Engineer: The target is glycine cleavage system protein H from Burkholderiales: MSEVRGCSFPDDLLYDSDLNLWFRQVEKDTFEVGITVFGHALSGDLYMFNPKPIGREIEASRAFALVEAAKTVLPVRTPFDAIIVETNPDPQQRPSIINQAPYQAWLVKLRALRCGEANEILLHGDQVAHRARSLMDMFNFESLDTYVKGSAS

The starting design is an 81-residue minibinder: MSLRERLGQESWRELYERLLLAAEERGDPELLRAVRQFREALGEFDDEERGKLAVYFSIFAMRRFGPRLASLMGVEPSELQ

Predicted complex (target, then binder):
């Protein structure tokens, strides 16, 4: 378990740190996808999660979902060409499960359209903490505790 | 008829335009920012998806930004429970 400034990054996951997404491989080229603790801290609590439908093909850098959070309304983007093969109804019905346990609340399952590409793009191991720290510096994110308390006021 | 069904009878553009006008009347910069961010994000979605999203976002906005916005949208606060 890597931890950077109070934000955990479980070692058994892959990441796109710039998009604040975690990926759990469930089959070859198929991944459960969710938001990281750091991404949640930046956006604030999520109030709505609406994915595109199952079967939708989505080009890299394009949205697979819309989220509404305390600080922003934003599309959630895929880092590789993918197809949505499953959507999770639980966070659609109860977005609070994302806020309570981001690493337990998978949003969709994406299948990468190019064999092996996702594993080449996504970060793991020491790369995750290194990139996370760089991003935290850019956002002046000193720690999870201070950022959350400062944002709530 | 439920609030979601009632709001869903409008096109996404009609509902969004009403919400934007209500947000402008309200004059809250945070609300206006949220409404404009929502409009930008809709570019990632087709018209059918936009219809559902506009209903959900309108309810979210009315819950978050208080009863004056709901009143301007013709919605009683009790309908947002």
């Amino acid at each position: 378990m890597s931890e950077v400034r109070g934000c955990s990054f479980p070692d058994d996951l892959l990441y796109d740190s710039d998009l604040n997404l975690w990926f759990r491989q469930v089959e070859k080229d198929t991944f459960e996808v969710g938001i990281t603790v750091f991404g949640h801290a930046l956006s604030g609590d999520l109030y709505m999660f609406n994915p595109k439908p199952i079967g939708r093909e989505i080009e890299a850098s394009r949205a697979f979902a819309l989220v509404e959070a305390a600080k922003t309304v934003l599309p959630v983007r895929t880092p590789f060409d993918a197809i949505i093969v499953e959507t999770n109804p639980d966070p659609q019905q109860r977005p609070s499960i994302i806020n309570q346990a981001p690493y337990q609340a998978w949003l969709v399952k994406l299948r990468a359209l190019r064999c092996g590409e996702a594993n080449e793009i996504l970060l793991h191991g020491d790369q995750v903490a290194h990139r996370a720290r760089s991003l935290m510096d850019m956002f002046n994110f000193e720690s999870l505790d201070t950022y959350v308390k400062g944002s709530a006021s | 008829m439920s609030l979601r069904e009632r709001l869903g009878q409008e096109s996404w553009r009609e509902l969004y335009e009403r919400l934007l006008l209500a947000a402008e009347e309200r004059g809250d910069p945070e609300l206006l920012r949220a409404v404009r961010q929502f409009r930008e994000a809709l570019g990632e979605f087709d018209d059918e998806e936009r219809g559902k999203l506009a209903v959900y976002f309108s309810i979210f906005a009315m819950r978050r930004f208080g009863p004056r916005l709901a009143s301007l949208m013709g919605v009683e606060p009790s309908e947002l429970q």

Where do they meet?

Analyst: Binder helices 3 and 4 and their connecting loop lie against the target's strands and loops. There the target offers hydrophobic M48, L66 and V73, basic K52, R56, R62 and R77, and acidic E68. Every structure and binding effect we discuss is computed rather than measured. Each step is compared with the incumbent, the best design so far.

Engineer: What does E49→D do? In helix 4, E49 rests against target K52 and forms a salt bridge with target R56.

Analyst: It is predicted to be strongly deleterious, and no reliable bound arrangement emerges. Aspartate keeps the charge but is one carbon shorter, so reach probably matters.

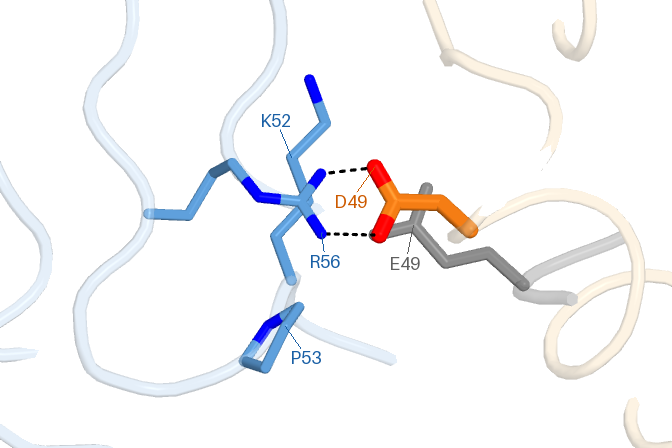
E49→D near target K52, P53 and R56, with the old side chain gray, the new one orange and target residues blue. Each close-up shows one of several predicted models, with close polar atoms joined by dashes; the text follows the consensus of the predictions, so the two can differ.

Engineer: And L53→P, where the leucine touches target N50 and L66?

Analyst: The variant underperforms in silico and cannot be placed with confidence. Proline likely disturbs helix 4 while removing a hydrophobic contact.

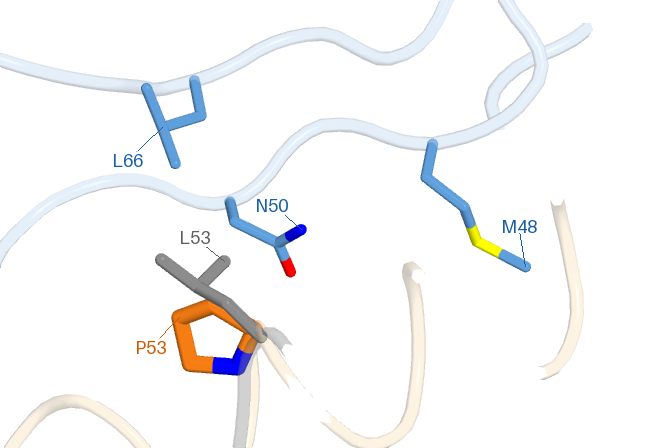
L53→P with target M48, N50 and L66.

Engineer: P77→A changes a binder loop residue with no lasting target contact.

Analyst: That is predicted to be neutral, so the start remains the incumbent. Alanine makes no steady contact either, as fits a position outside the interface.

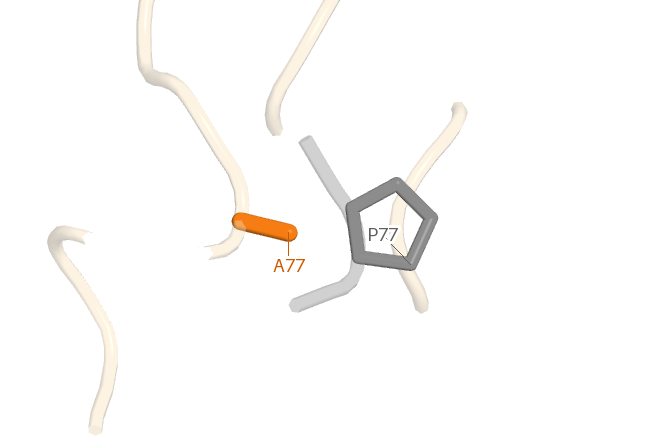
P77→A, with no target residue close enough to draw.

Engineer: What about E49→V with F57→H? E49 meets target K52 and R56, while F57, also in helix 4, lies against target E68.

Analyst: The pair is far inferior by the score, with no dependable placement. Losing the salt bridge is a plausible cause, but the histidine's effect cannot be separated.

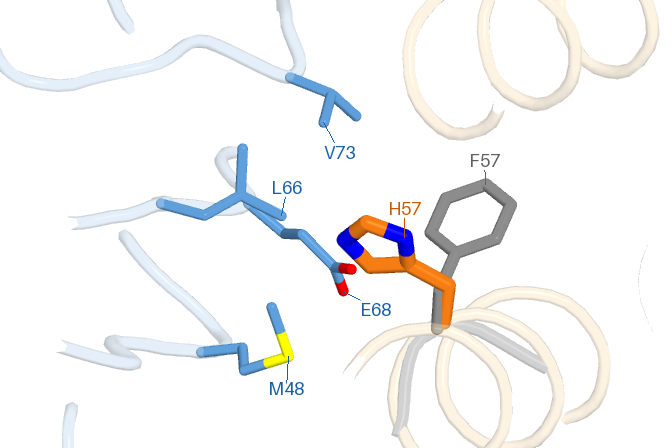
F57→H, overlaid on the earlier design's pose, with target M48, L66, E68 and V73.

Engineer: Y56→E replaces a helix 4 tyrosine that touches target M48.

Analyst: This is a much better predicted binder and becomes the incumbent. E56 still touches M48, and binder R33 gains a hydrogen bond to the backbone of target K71. A smaller, acidic side chain may suit this largely basic site, though the contacts do not fully explain the gain.

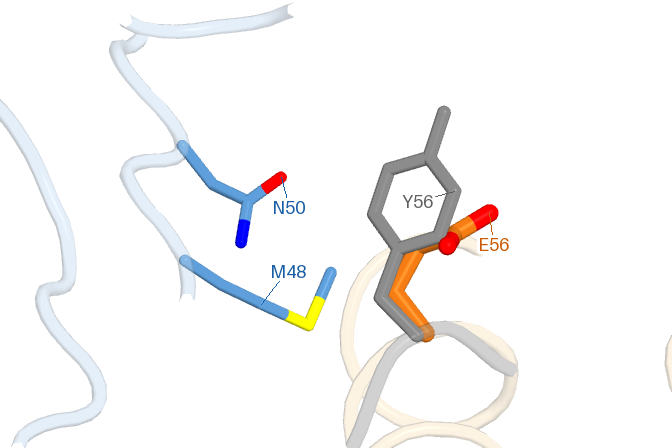
Y56→E beside target M48 and N50.

Engineer: With E56 carried forward, how does R64→E fare? This helix 4 arginine leans on target Y47 and A70 and hydrogen-bonds to the backbone of A69 and A70.

Analyst: It is predicted to be severely damaging. E64 only grazes target Y47 and K71, and the R33 bond disappears, although binder E30 gains a salt bridge to K71. Glutamate cannot donate arginine's hydrogen bonds and may be repelled by target E68.

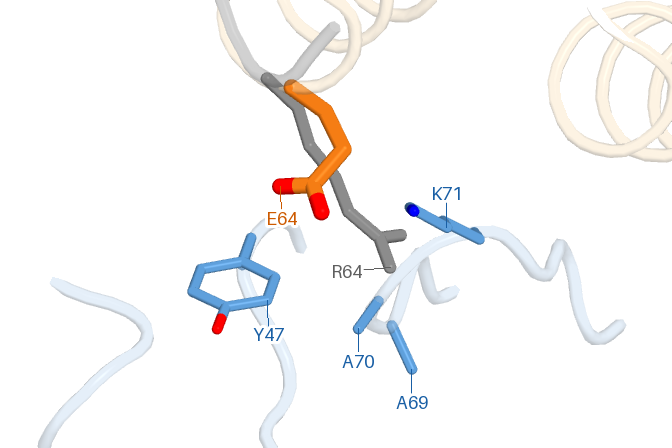
R64→E with target Y47, A69, A70 and K71.

Engineer: Take Q37→V with E44→D, both in helix 3. Q37 touches target V73 and bonds to its backbone. E44 forms salt bridges with target R62 and R77, makes backbone hydrogen bonds involving K52 and A63, and lies against A63, P75 and R77.

Analyst: Together they underperform badly in silico. V37 loses its hydrogen bond, while D44 keeps both salt bridges but loses the A63 bond and the packing against P75 and R77. Either shortened side chain could be responsible.

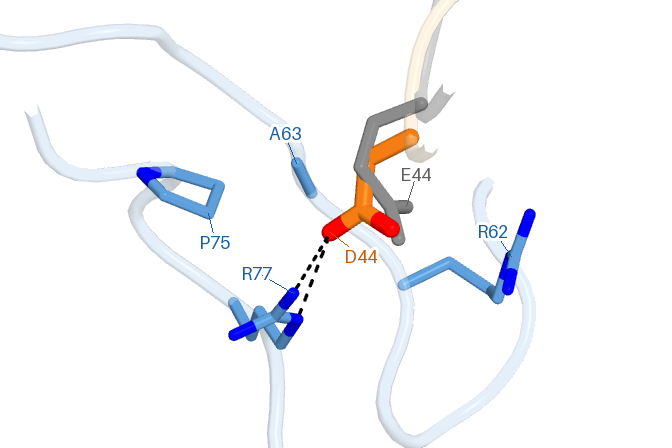
E44→D among target R62, A63, P75 and R77.

Engineer: What about Q37→R alone, at that contact with target V73?

Analyst: It is a much poorer predicted binder. Arginine touches V73 without the backbone bond, and binder R33, F38 and E44 each lose a contact. The bond probably helps seat helix 3.

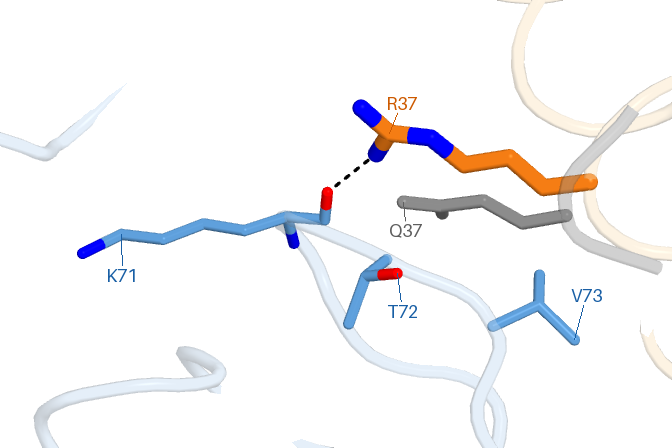
Q37→R beside target K71, T72 and V73.

Engineer: E44→Y puts a ring where the glutamate pairs with target R62 and R77.

Analyst: The mutation is predicted to be deleterious. Tyrosine rests on target P75 and R77 and bonds to A63 through its backbone, but both salt bridges go. Binder D46 picks up a bridge to R62, which may partly compensate.

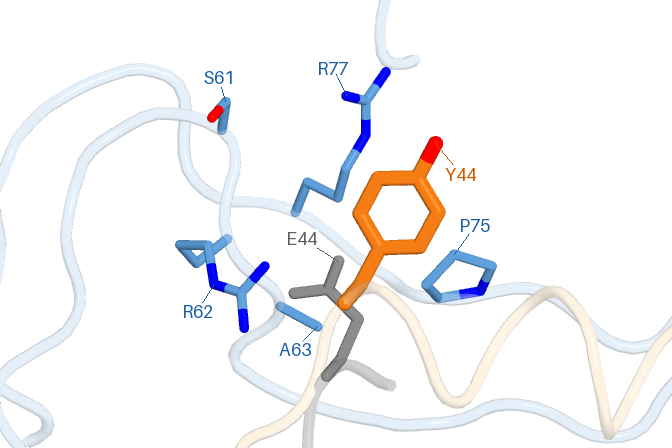
E44→Y with target R62, A63, P75 and R77.

Engineer: The next step combines R33→V and E56→D. R33, in helix 3, bonds to the backbone of target K71, and E56 touches target M48.

Analyst: The pair is level by the score and is not kept. V33 has no steady contact, while D56 still meets M48. New hydrogen bonds join binder Q37 to target T72 and the binder's own K52 to target N50, perhaps offsetting the lost one.

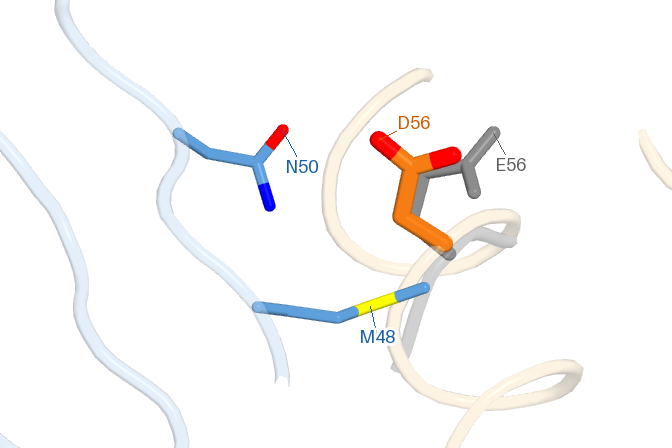
E56→D beside target M48 and N50.

Engineer: And E44→A with S71→A? E44 bridges target R62 and R77, whereas S71, in helix 5, has no regular target partner.

Analyst: This variant is far inferior by the score. A44 retains only target P75, and binder A71 remains out of contact. The lost salt bridges and hydrogen bonds are the likelier cause, though this step does not isolate them.

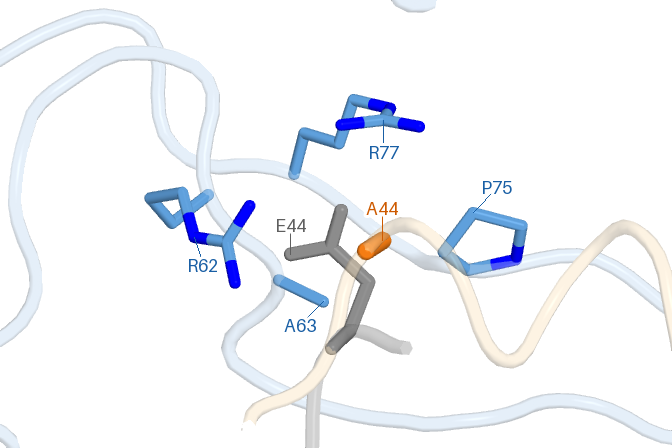
E44→A among target R62, A63, P75 and R77.

Engineer: R64→F changes the arginine that touches target Y47 and bonds to the backbone of A69 and A70.

Analyst: It underperforms in silico. Phenylalanine preserves packing against Y47 and A70 but cannot make those bonds, so bulk seems to supply only part of what arginine offers.

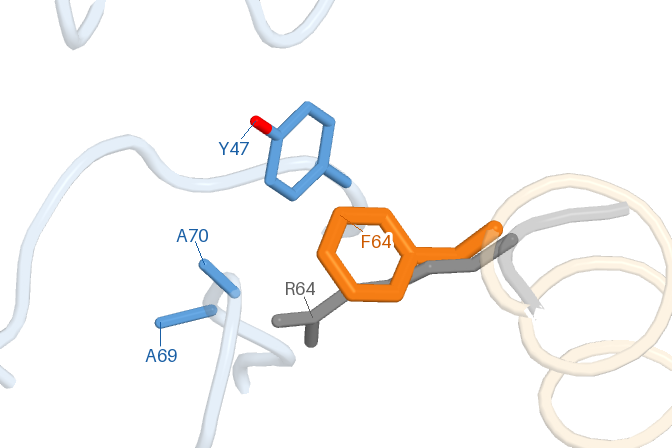
R64→F with target Y47, A69 and A70.

Engineer: What happens with E44→K and E49→R? Between them, these glutamates pair with target R62, R77 and R56.

Analyst: The combination is predicted to be highly damaging, and no convincing complex forms. Two positive side chains facing the target's arginines probably cause repulsion, though their separate shares are unknown.

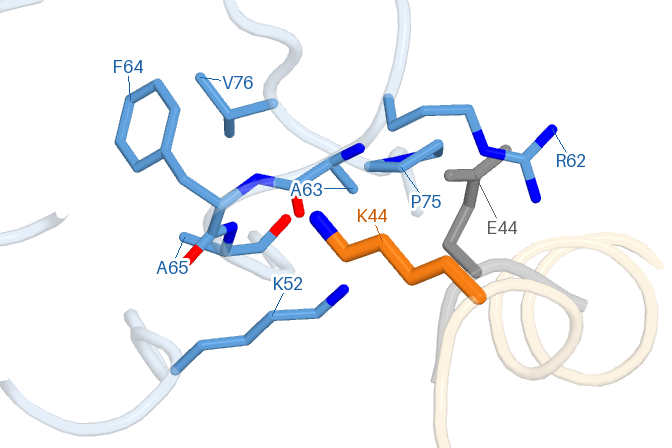
E44→K, overlaid on the earlier design's pose, with target residues including K52, R62, A63 and P75.

Engineer: Q37→E adds a charge where glutamine bonds to the backbone of target V73.

Analyst: It is predicted to be neutral, so Q37 stays. Glutamate keeps the V73 packing and bond and adds a hydrogen bond to target T72. Alongside valine and arginine, this suggests that the position needs a polar group of the proper reach.

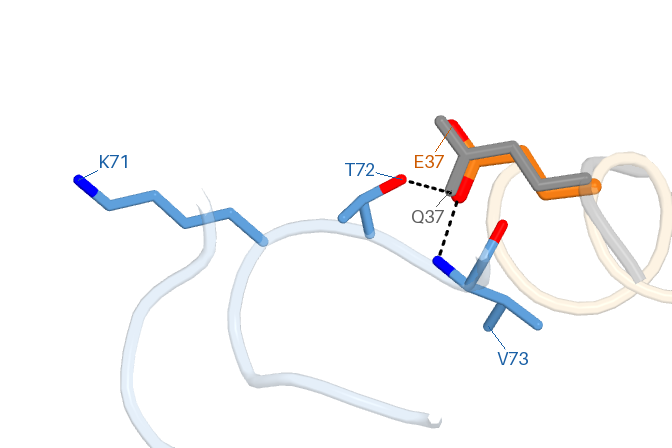
Q37→E beside target K71, T72 and V73.

Engineer: How about L21→R with D46→N? L21, in helix 2, has no stable target contact, and loop residue D46 forms a salt bridge with target R56.

Analyst: The pair is predicted to be beneficial, and both join E56 in the incumbent. R21 makes no steady contact, N46 only brushes R56, and binder R64 loses its packing against target A70. The contacts do not explain the gain, and neither mutation can be credited alone.

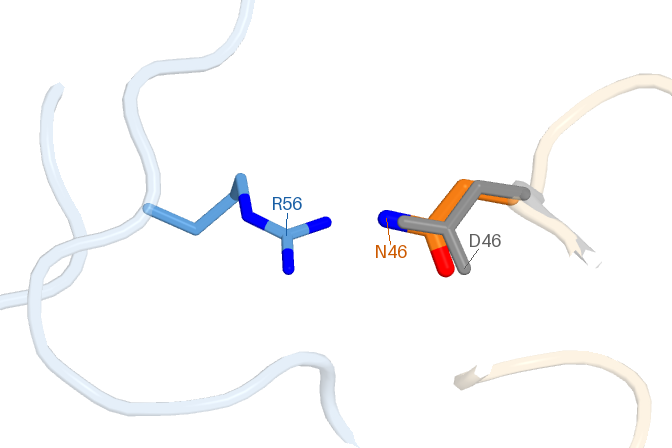
D46→N near target R56.

Engineer: F45→W enlarges the loop residue nestled against target K52, A65 and L66.

Analyst: That gives a poorer predicted binder. Tryptophan keeps those partners and adds target A63, but binder E44 loses packing against target P75 and R77, as does E49 against target K52. The larger ring may displace its neighbours.

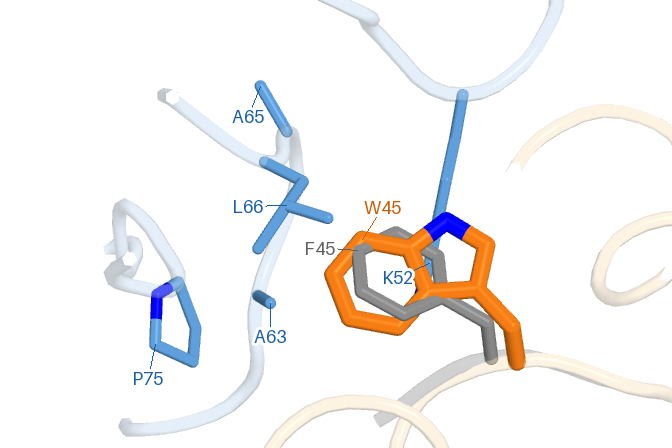
F45→W with target K52, A63, A65, L66 and P75.

Engineer: And F45→I, at the same patch of target K52, A65 and L66?

Analyst: It is predicted to be strongly deleterious, leaving the binder's placement uncertain. Hydrophobicity alone appears insufficient, since a short, branched side chain probably cannot fill the space as a flat ring does.

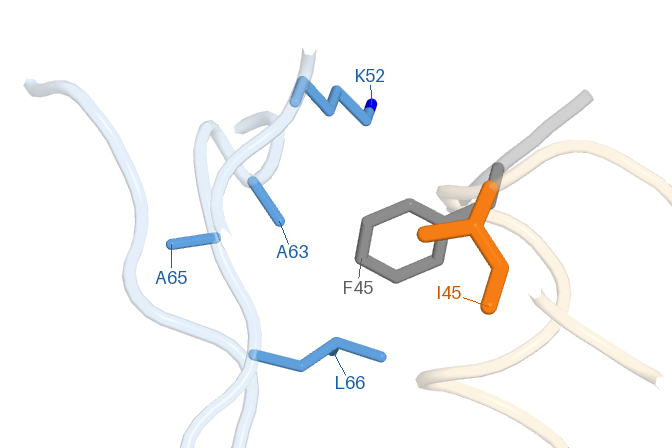
F45→I with target K52, A63, A65 and L66.

Engineer: F60→S replaces a helix 4 ring lying against target Y47, M48 and E68.

Analyst: It outperforms the incumbent in silico by a wide margin and replaces it. Serine hydrogen-bonds to E68. Binder R33 gains contacts with target A70 and K71, and binder E49 with target P53, while R64 loses a hydrogen bond to Y47. A small hydroxyl probably suits charged E68 better than a ring does, and may let the helices settle closer.

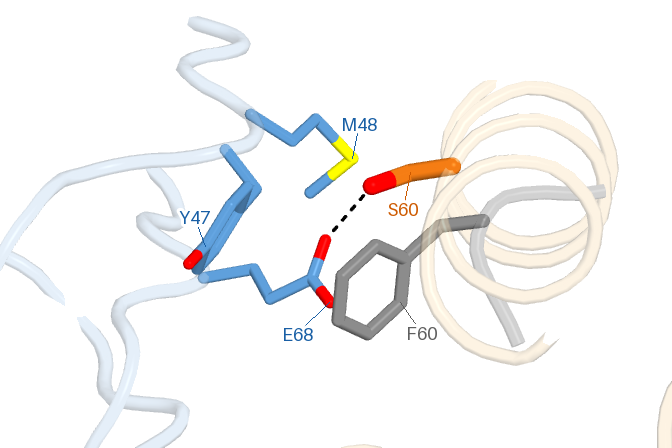
F60→S beside target Y47, M48 and E68.

Engineer: Which design is best overall?

Analyst: The one carrying L21→R, D46→N, Y56→E and F60→S. It is far superior to the start by the score, and its interface is confidently predicted: MSLRERLGQESWRELYERLLRAAEERGDPELLRAVRQFREALGEFNDEERGKLAVEFSISAMRRFGPRLASLMGVEPSELQ

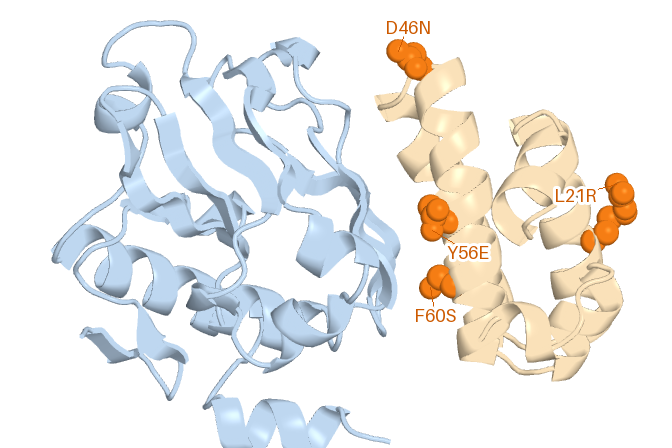
The whole final complex, with the target pale blue, the binder pale orange and side chains that differ from the start as orange spheres.

Engineer: So what does this target want from a binder?

Analyst: The predictions favor glutamates at binder positions 44 and 49, long enough to engage target R62 and R77, and R56, respectively. Binder F38, F45 and L53 cover the hydrophobic patch around target L66, with phenylalanine preferred at 45 over both tryptophan and isoleucine. Position 37 takes glutamine or glutamate to reach the backbone of target V73.

Along helix 4, they favor an acidic residue over tyrosine at 56, serine over phenylalanine at 60, and arginine at 64, which in the final design rests on target Y47 and forms a salt bridge with E68. They argue against shortening the two key glutamates or reversing their charges, losing the hydrogen bond at 37, and placing proline at 53 or glutamate at 64. Large aromatic side chains are favored only where they fit, as both of the large predicted gains come from replacing one with a polar residue.